# A minibinder against a Ponticaulis response regulatory domain

The target was a response regulatory domain-containing protein from Ponticaulis.

Target sequence: MTGPFSGHALLVEDNTIIALDVADMLESMGAAQVHVANNCDEAMDILNNHPIAYAVVDVMLDGQTCEPVALSLSQQAIPFIYASGMNELQASLPEAPNVTKPYSPDALLSALENSIRRGWDLKPA

Starting binder sequence: MSEERITEEDLMEEFFEEFEEALRYISSGLARLFTPEKEREARRPFLRKHRRKLVEAVLRRRRQ

Here is the predicted structure of the unmutated complex.
């Protein structure tokens, strides 16, 4: 399947089971590779070493926000979404679409698709 | 690393809290339709697919 999800995805999620489940979902939609990070340092390392096309970022990792990853994604104009618990988004985070847990696979995919389309609109070829 | 003795049951026990959280994030209403036995059986294909990564995560937890 070729489409907006065909590149390398970054998934930042500290729950190993959720991370693997969401990674399976992204792969089924066409992701060439899903890079899973269970903490912010790992996520930053992945961003520095791989050509990430889009990301899903859980904002609360072990009780901490992952601001450096969100800032880096925003600064590089890499489309991403937040996946958060209720009322967990902080004003200091860059603006991006959000899906609130619990969310359906369809809600996750719609948010990602919208974020990717906005990135394409901002970078006309 | 000694990974050969870790069973599917061991993985279910090790990641019990993570599985419980995952059920809430996907479908809180549907999670109540399954007995614990049906939930465990539904997890086995996932555990088999991701065995290597899950075993690595267990070993990292135990080496602290």
């Amino acid at each position: 399947m070729t489409g907006p999800f065909s590149g390398h995805a970054l998934l930042v999620e500290d729950n190993t089971i959720i991370a693997l489940d969401v990674a399976d979902m992204l792969e089924s939609m066409g992701a060439a590779q899903v890079h899973v990070a269970n903490n912010c340092d790992e996520a930053m390392d992945i961003l520095n070493n791989h050509p990430i096309a889009y990301a899903v970022v859980d904002v609360m990792l072990d009780g901490q926000t992952c601001e450096p990853v969100a800032l880096s994604l925003s600064q590089q104009a890499i489309p991403f979404i937040y996946a958060s618990g209720m009322n967990e988004l902080q004003a200091s985070l860059p603006e991006a679409p959000n899906v609130t847990k619990p969310y359906s696979p369809d809600a996750l995919l719609s948010a990602l698709e919208n974020s990717i389309r906005r990135g394409w609109d901002l970078k006309p070829a | 690393m000694s990974e050969e003795r870790i069973t599917e049951e061991d993985l279910m026990e090790e990641f019990f809290e993570e599985f419980e959280e995952a059920l809430r994030y996907i479908s809180s209403g549907l999670a109540r339709l399954f007995t614990p036995e049906k939930e465990r059986e539904a997890r086995r294909p996932f555990l088999r697919k991701h065995r290597r990564k899950l075993v690595e995560a267990v070993l990292r937890r135990r080496r602290q």

All structures and binding effects described here were predicted by computation, and none was measured.

## The contact faces of the two binder helices

In the first design, Phe15Arg/Tyr25Leu was predicted to render the binder far less sticky toward the target. On binder helix 1, Phe15 had rested against target Thr16 and Ile17. Binder Tyr25 had contacted target Ile18, Val22, Lys101 and Tyr103, sharing a backbone hydrogen bond with the last. The variant could not be placed reliably, so the loss of aromatic packing was only a possible explanation. The starting design was kept.

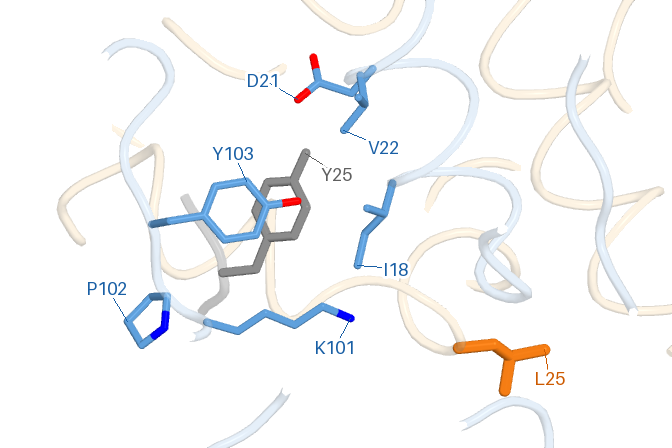
Tyr25Leu overlaid on the earlier pose near target Ile18, Val22, Lys101 and Tyr103, with the old side chain gray, the new one orange and target residues blue. Only one of the repeated predictions is pictured each time, with dashes for its possible hydrogen bonds; the text counts only contacts that most of the models share.

The binder was next modified through Phe19Met/Lys49Leu, and its predicted affinity fell sharply. Binder Phe19, on helix 1, had lain against target Ile17, while Lys49, on helix 2, had formed a salt bridge with target Asp24. Leucine cannot supply that charge pairing, but no dependable complex emerged to show which change mattered. Neither was retained.

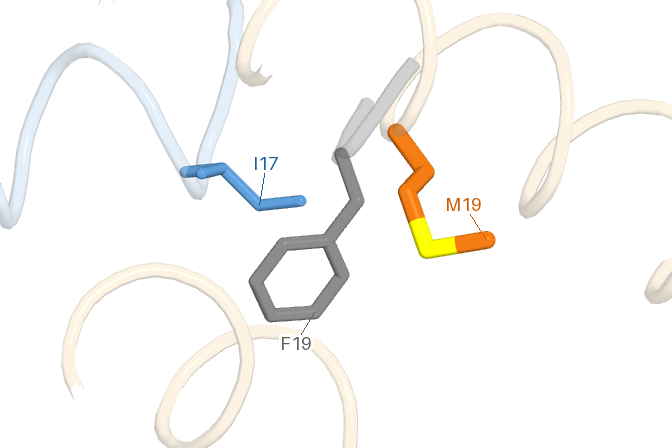
Phe19Met beside target Ile17.

Given Phe46Leu/Lys49His, the variant was expected to bind far more weakly than the best design so far. Phe46, on binder helix 2, had spanned target Ile17, Leu20 and Asp21. Leucine offers less surface, and a mostly neutral histidine probably replaced lysine poorly opposite target Asp24. The new contacts were uncertain, and the pair was dropped.

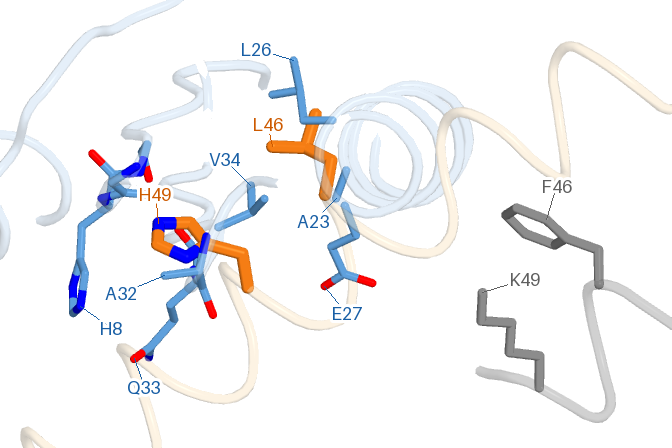
Phe46Leu/Lys49His overlaid on the earlier pose, with target residues including Ala23, Leu26 and Glu27.

Ala22Tyr/His50Val made the modelled binder much less sticky and was set aside. Binder Ala22, on helix 1, had sat against target Ile18, and His50, on helix 2, had touched target Leu20 and hydrogen-bonded to Asp24. Tyrosine may have crowded a space suited to alanine, and the valine side chain cannot form hydrogen bonds. No trustworthy placement was available to test either idea.

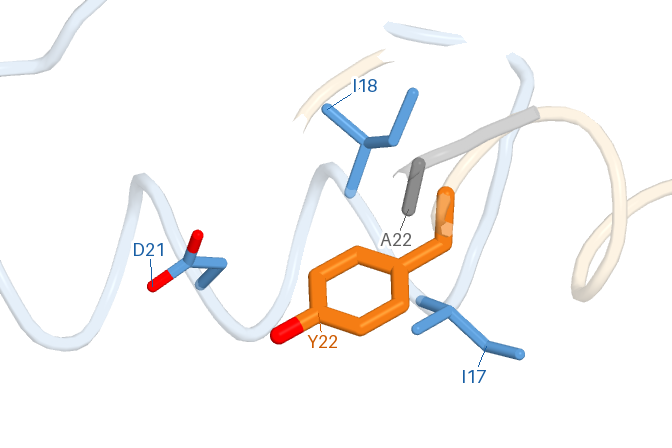
Ala22Tyr with target Ile17, Ile18 and Asp21.

## The surface around target Ile17

With Phe15Arg/Arg24Lys, computed affinity dropped steeply. Binder Arg24, on helix 1, had only grazed target Pro102, and lysine preserved its charge. The likelier cause was therefore the charged arginine replacing binder Phe15 against hydrophobic target Ile17, although that change was never tested alone and the binding geometry was unresolved. The starting design remained in place.

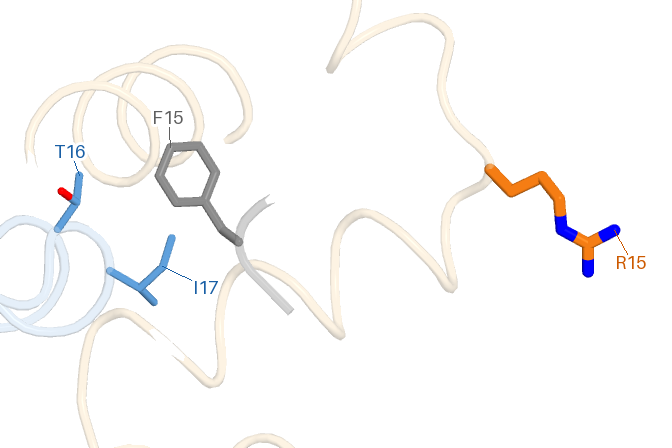
Phe15Arg superimposed on the earlier pose beside target Thr16 and Ile17.

The design carrying Ala22Met/Phe46Tyr was expected to fall far short of the best design so far in binding, and it was discarded. Binder position 22 again grew beside target Ile18, while the ring at binder position 46 gained a hydroxyl where it had met target Ile17, Leu20 and Asp21. Crowding or burial of that polar group could have been costly, but the complex was too uncertain to tell.

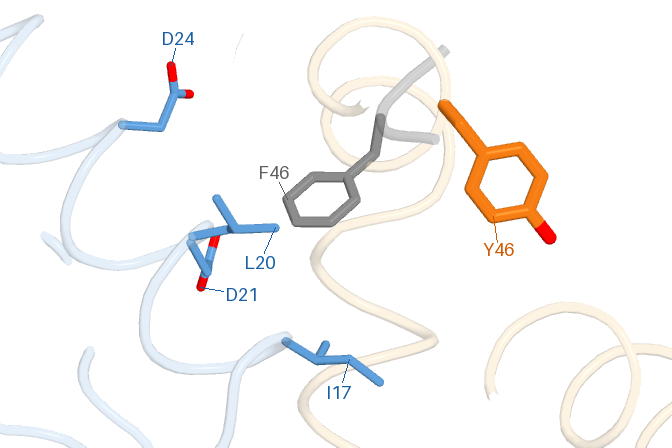
Phe46Tyr with target Ile17, Leu20, Asp21 and Asp24.

Glu21Gly/Phe46Met was predicted to leave the binder far less sticky. Binder Glu21 had hydrogen-bonded to target Asn15 and leaned on Ile18. Glycine removed that side chain and may have loosened helix 1, while methionine replaced the flat ring of binder Phe46 with a flexible chain. The variant had no well-defined position on the target and was not kept.

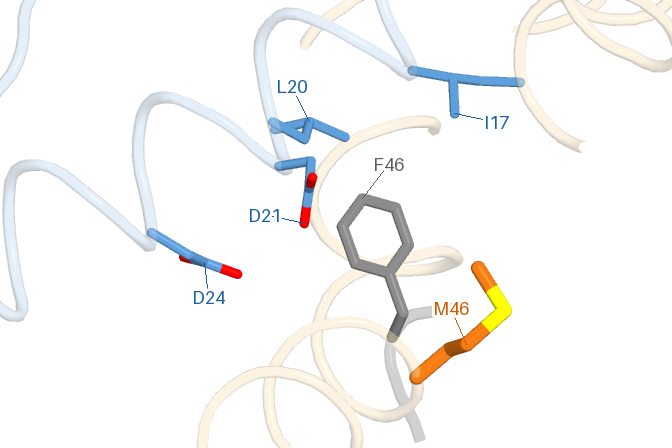
Phe46Met near target Ile17, Leu20, Asp21 and Asp24.

When the binder was altered through Glu18Ile/Arg24Glu, its predicted affinity fell greatly. Binder Glu18, on helix 1, had nestled against target Asn15 and Ile17, with a hydrogen bond to Asn15 involving the backbone. Branched isoleucine may have fitted poorly there, or the charge reversal at binder position 24 may have been unfavorable. New contacts could not be assigned, and both changes were dropped.

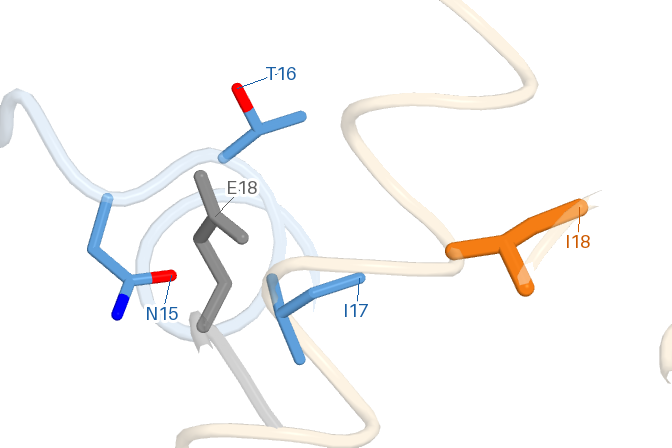
Glu18Ile overlaid on the earlier pose with target Asn15, Thr16 and Ile17.

Given Phe15Leu/Phe46Asp, binding was expected to be far weaker than in the best design so far. The pair removed two binder rings that had covered target Ile17, and introduced a carboxylate where Phe46 had met target Leu20 and the acidic Asp21. Lost packing and charge repulsion were both plausible, though no reliable structure showed them. The design was set aside.

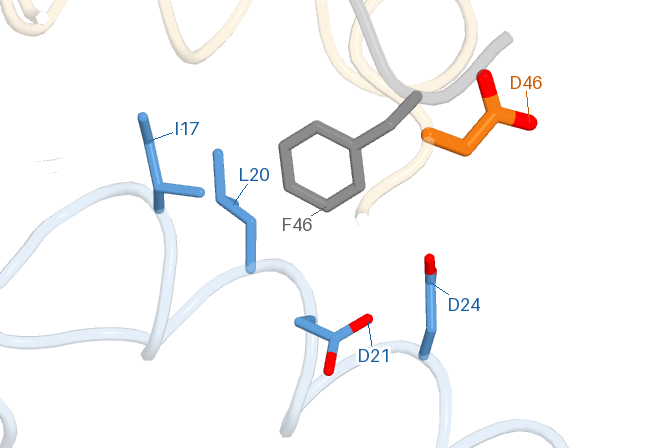
Phe46Asp with target Ile17, Leu20, Asp21 and Asp24.

In the next design, Glu18His/Phe46Glu rendered the modelled binder much less sticky. An acid at binder position 46 probably suited the hydrophobic and acidic target patch poorly, and histidine may have disturbed the fit at target Asn15. The binder's placement was doubtful, and neither change was carried forward.

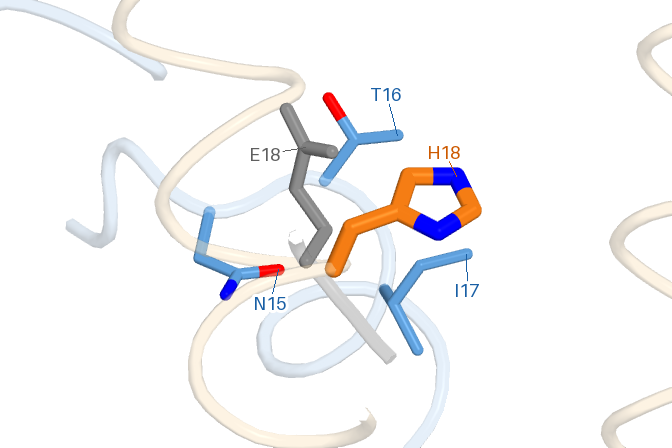
Glu18His superimposed on the earlier pose near target Asn15, Thr16 and Ile17.

The binder was then modified through Phe19Met/Phe46Trp, and its computed affinity declined sharply. Both phenylalanines had contacted target Ile17. Their replacements were also hydrophobic, suggesting that shape mattered at one or both positions, but no credible complex was obtained. The starting design remained the best design so far.

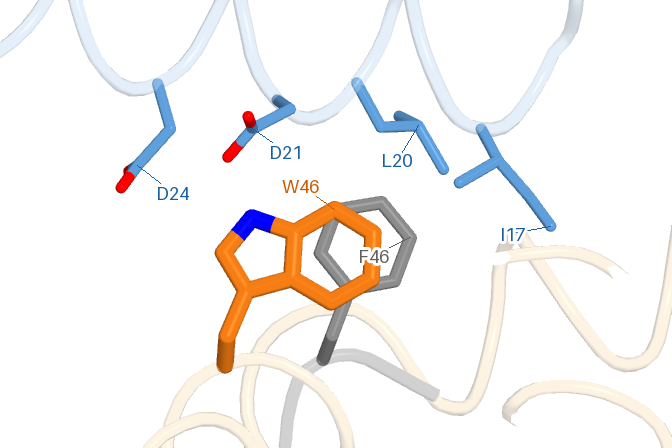
Phe46Trp beside target Ile17, Leu20, Asp21 and Asp24.

## The binder loop and its flanking helices

Given Tyr25Met/Ala57Glu, the variant was expected to surpass the best design so far in binding, and both changes were carried forward. Binder Met25 kept the packing against target Ile18 and Lys101 and the backbone hydrogen bond with Tyr103, but gave up tyrosine's packing against Val22 and Tyr103. On binder helix 2, Glu57 brushed target Thr16, whereas alanine had made no lasting contact. Binder Arg43 also gained a salt bridge with target Asp21. Flexible methionine may have let the interface settle better, but its contribution could not be separated from that of Glu57.

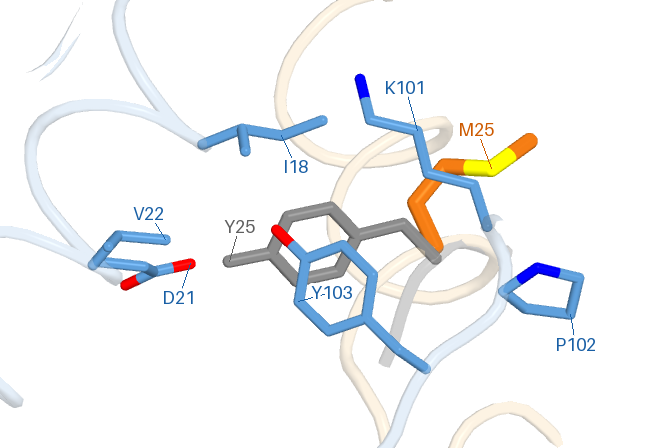
Tyr25Met with target Ile18, Val22, Lys101 and Tyr103.

On this new background, Ser28Gly/Lys53Glu was predicted to make the binder far less sticky and was rejected. Ser28, in the binder loop, had only skimmed target Ser104 and Pro105, and Lys53, on helix 2, had lightly touched target Leu20. These marginal contacts did not explain so large a loss, and the variant could not be positioned with confidence. Glycine may have made the loop too mobile.

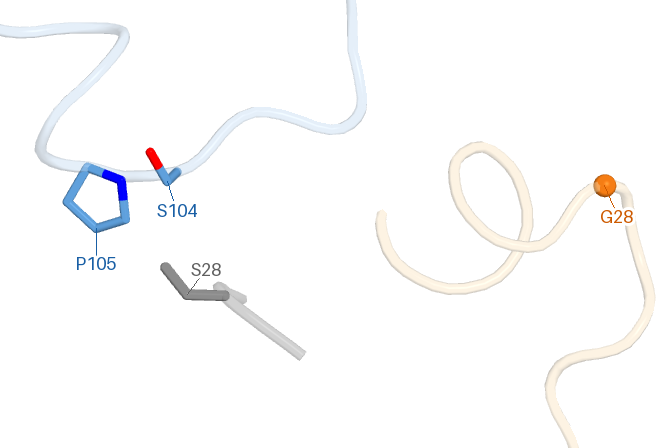
Ser28Gly overlaid on the earlier pose beside target Ser104 and Pro105.

With Phe16Ala/Lys53Glu, predicted affinity fell, and the pair was not kept. Binder position 16, on helix 1, made no persistent target contact before or after, while Glu53 lay more fully against target Leu20 than lysine had. Binder Ala22 regained packing against target Ile18, but the bridge from binder Arg43 to target Asp21 disappeared. Added negative charge near an acidic target surface, or weaker packing within the binder, may have been responsible.

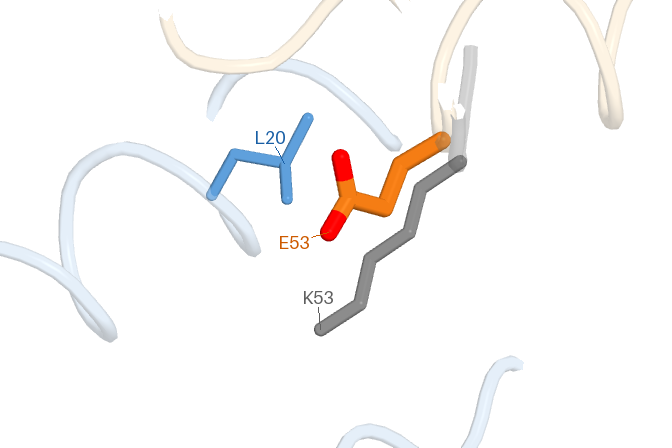
Lys53Glu beside target Leu20.

Given Glu18Gly/Ile26Glu, the variant was expected to bind far less well than the best design so far, and it was discarded. Binder Gly18 retained only a faint contact with target Asn15, losing the hydrogen bond and the packing against Ile17. In the binder loop, Ile26 had rested on target Asp21 and Tyr103, whereas Glu26 met target Met86 in a different binding arrangement. Repulsion from target Asp21 and lost hydrophobic contact could have contributed to that shift.

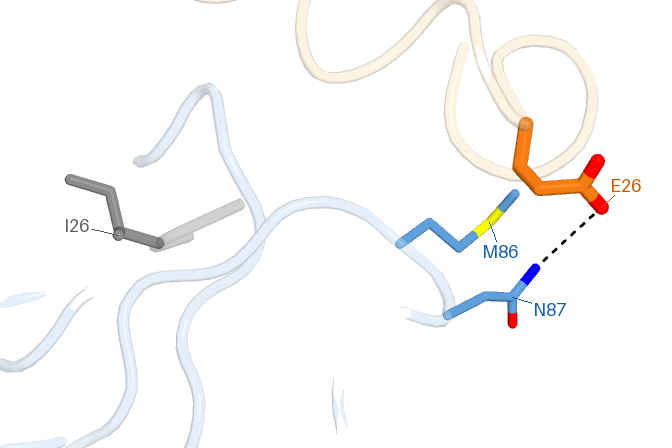
Ile26Glu with target Met86 and Asn87, the old binder overlaid on the new pose.

Leu30Pro/Glu39Lys was predicted to render the binder stickier, and both changes were kept. Neither binder position 30, in the loop, nor 39, on helix 2, contacted the target consistently before or after. Binder Ala22 gained packing against target Ile18, and binder Arg43 lost its bridge to target Asp21. The same exchange had accompanied Phe16Ala/Lys53Glu, so the contacts did not explain the gain. Proline may have stiffened the loop, or lysine may have improved charge complementarity with the acidic target.

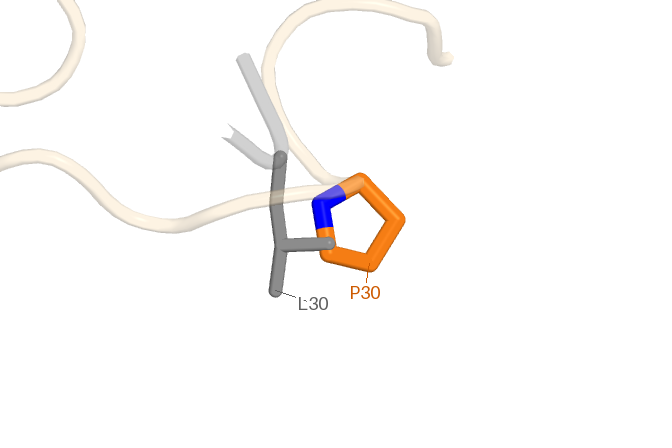
Leu30Pro, with no target residue near enough to be drawn.

## The interface as a whole

The best design overall carried Tyr25Met/Leu30Pro/Glu39Lys/Ala57Glu. It was predicted to bind far better than the starting design, with a confidently modelled interface.

Final binder sequence: MSEERITEEDLMEEFFEEFEEALRMISSGPARLFTPEKKREARRPFLRKHRRKLVEEVLRRRRQ

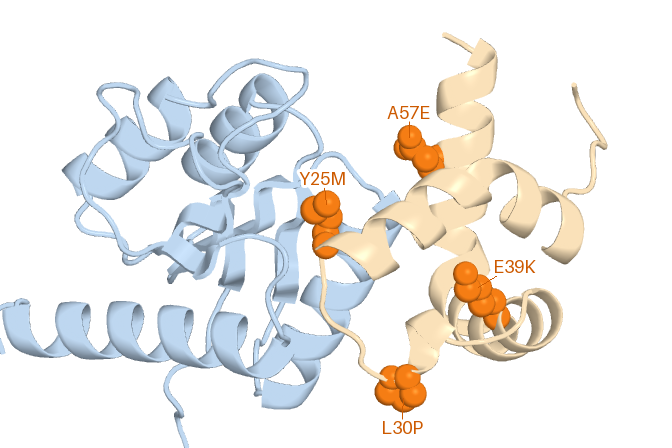
The final complex, with the target pale blue, the binder pale orange and side chains that differ from the start as orange spheres.

The predictions favored hydrophobic cover over target Ile17, Ile18 and Leu20. Binder Phe15, Phe19 and Phe46 surrounded Ile17, small Ala22 and flexible Met25 met Ile18, and Phe46, His50 and Leu54 covered Leu20. Polar contacts bordered this patch, with binder Glu18 and Glu21 hydrogen-bonding to target Asn15, and positively charged Lys49 and hydrogen-bonding His50 engaging target Asp24. Binder Met25 and Ser27 paired their backbones with that of target Tyr103, while hydrophobic binder Ile26 lay against the target's Ile18, Met25, Tyr103 and Pro105.

The predictions disfavored designs that replaced any of the three interface phenylalanines, enlarged binder Ala22, removed the partners of target Asn15 or Asp24, introduced glycine, or placed acids at binder positions 26, 46 or 53. Because all changes came in pairs, these preferences remained inferences for any single position. Overall, the predictions favored preserving the aromatic center and its polar border while varying the end of helix 1 and positions with little or no target contact.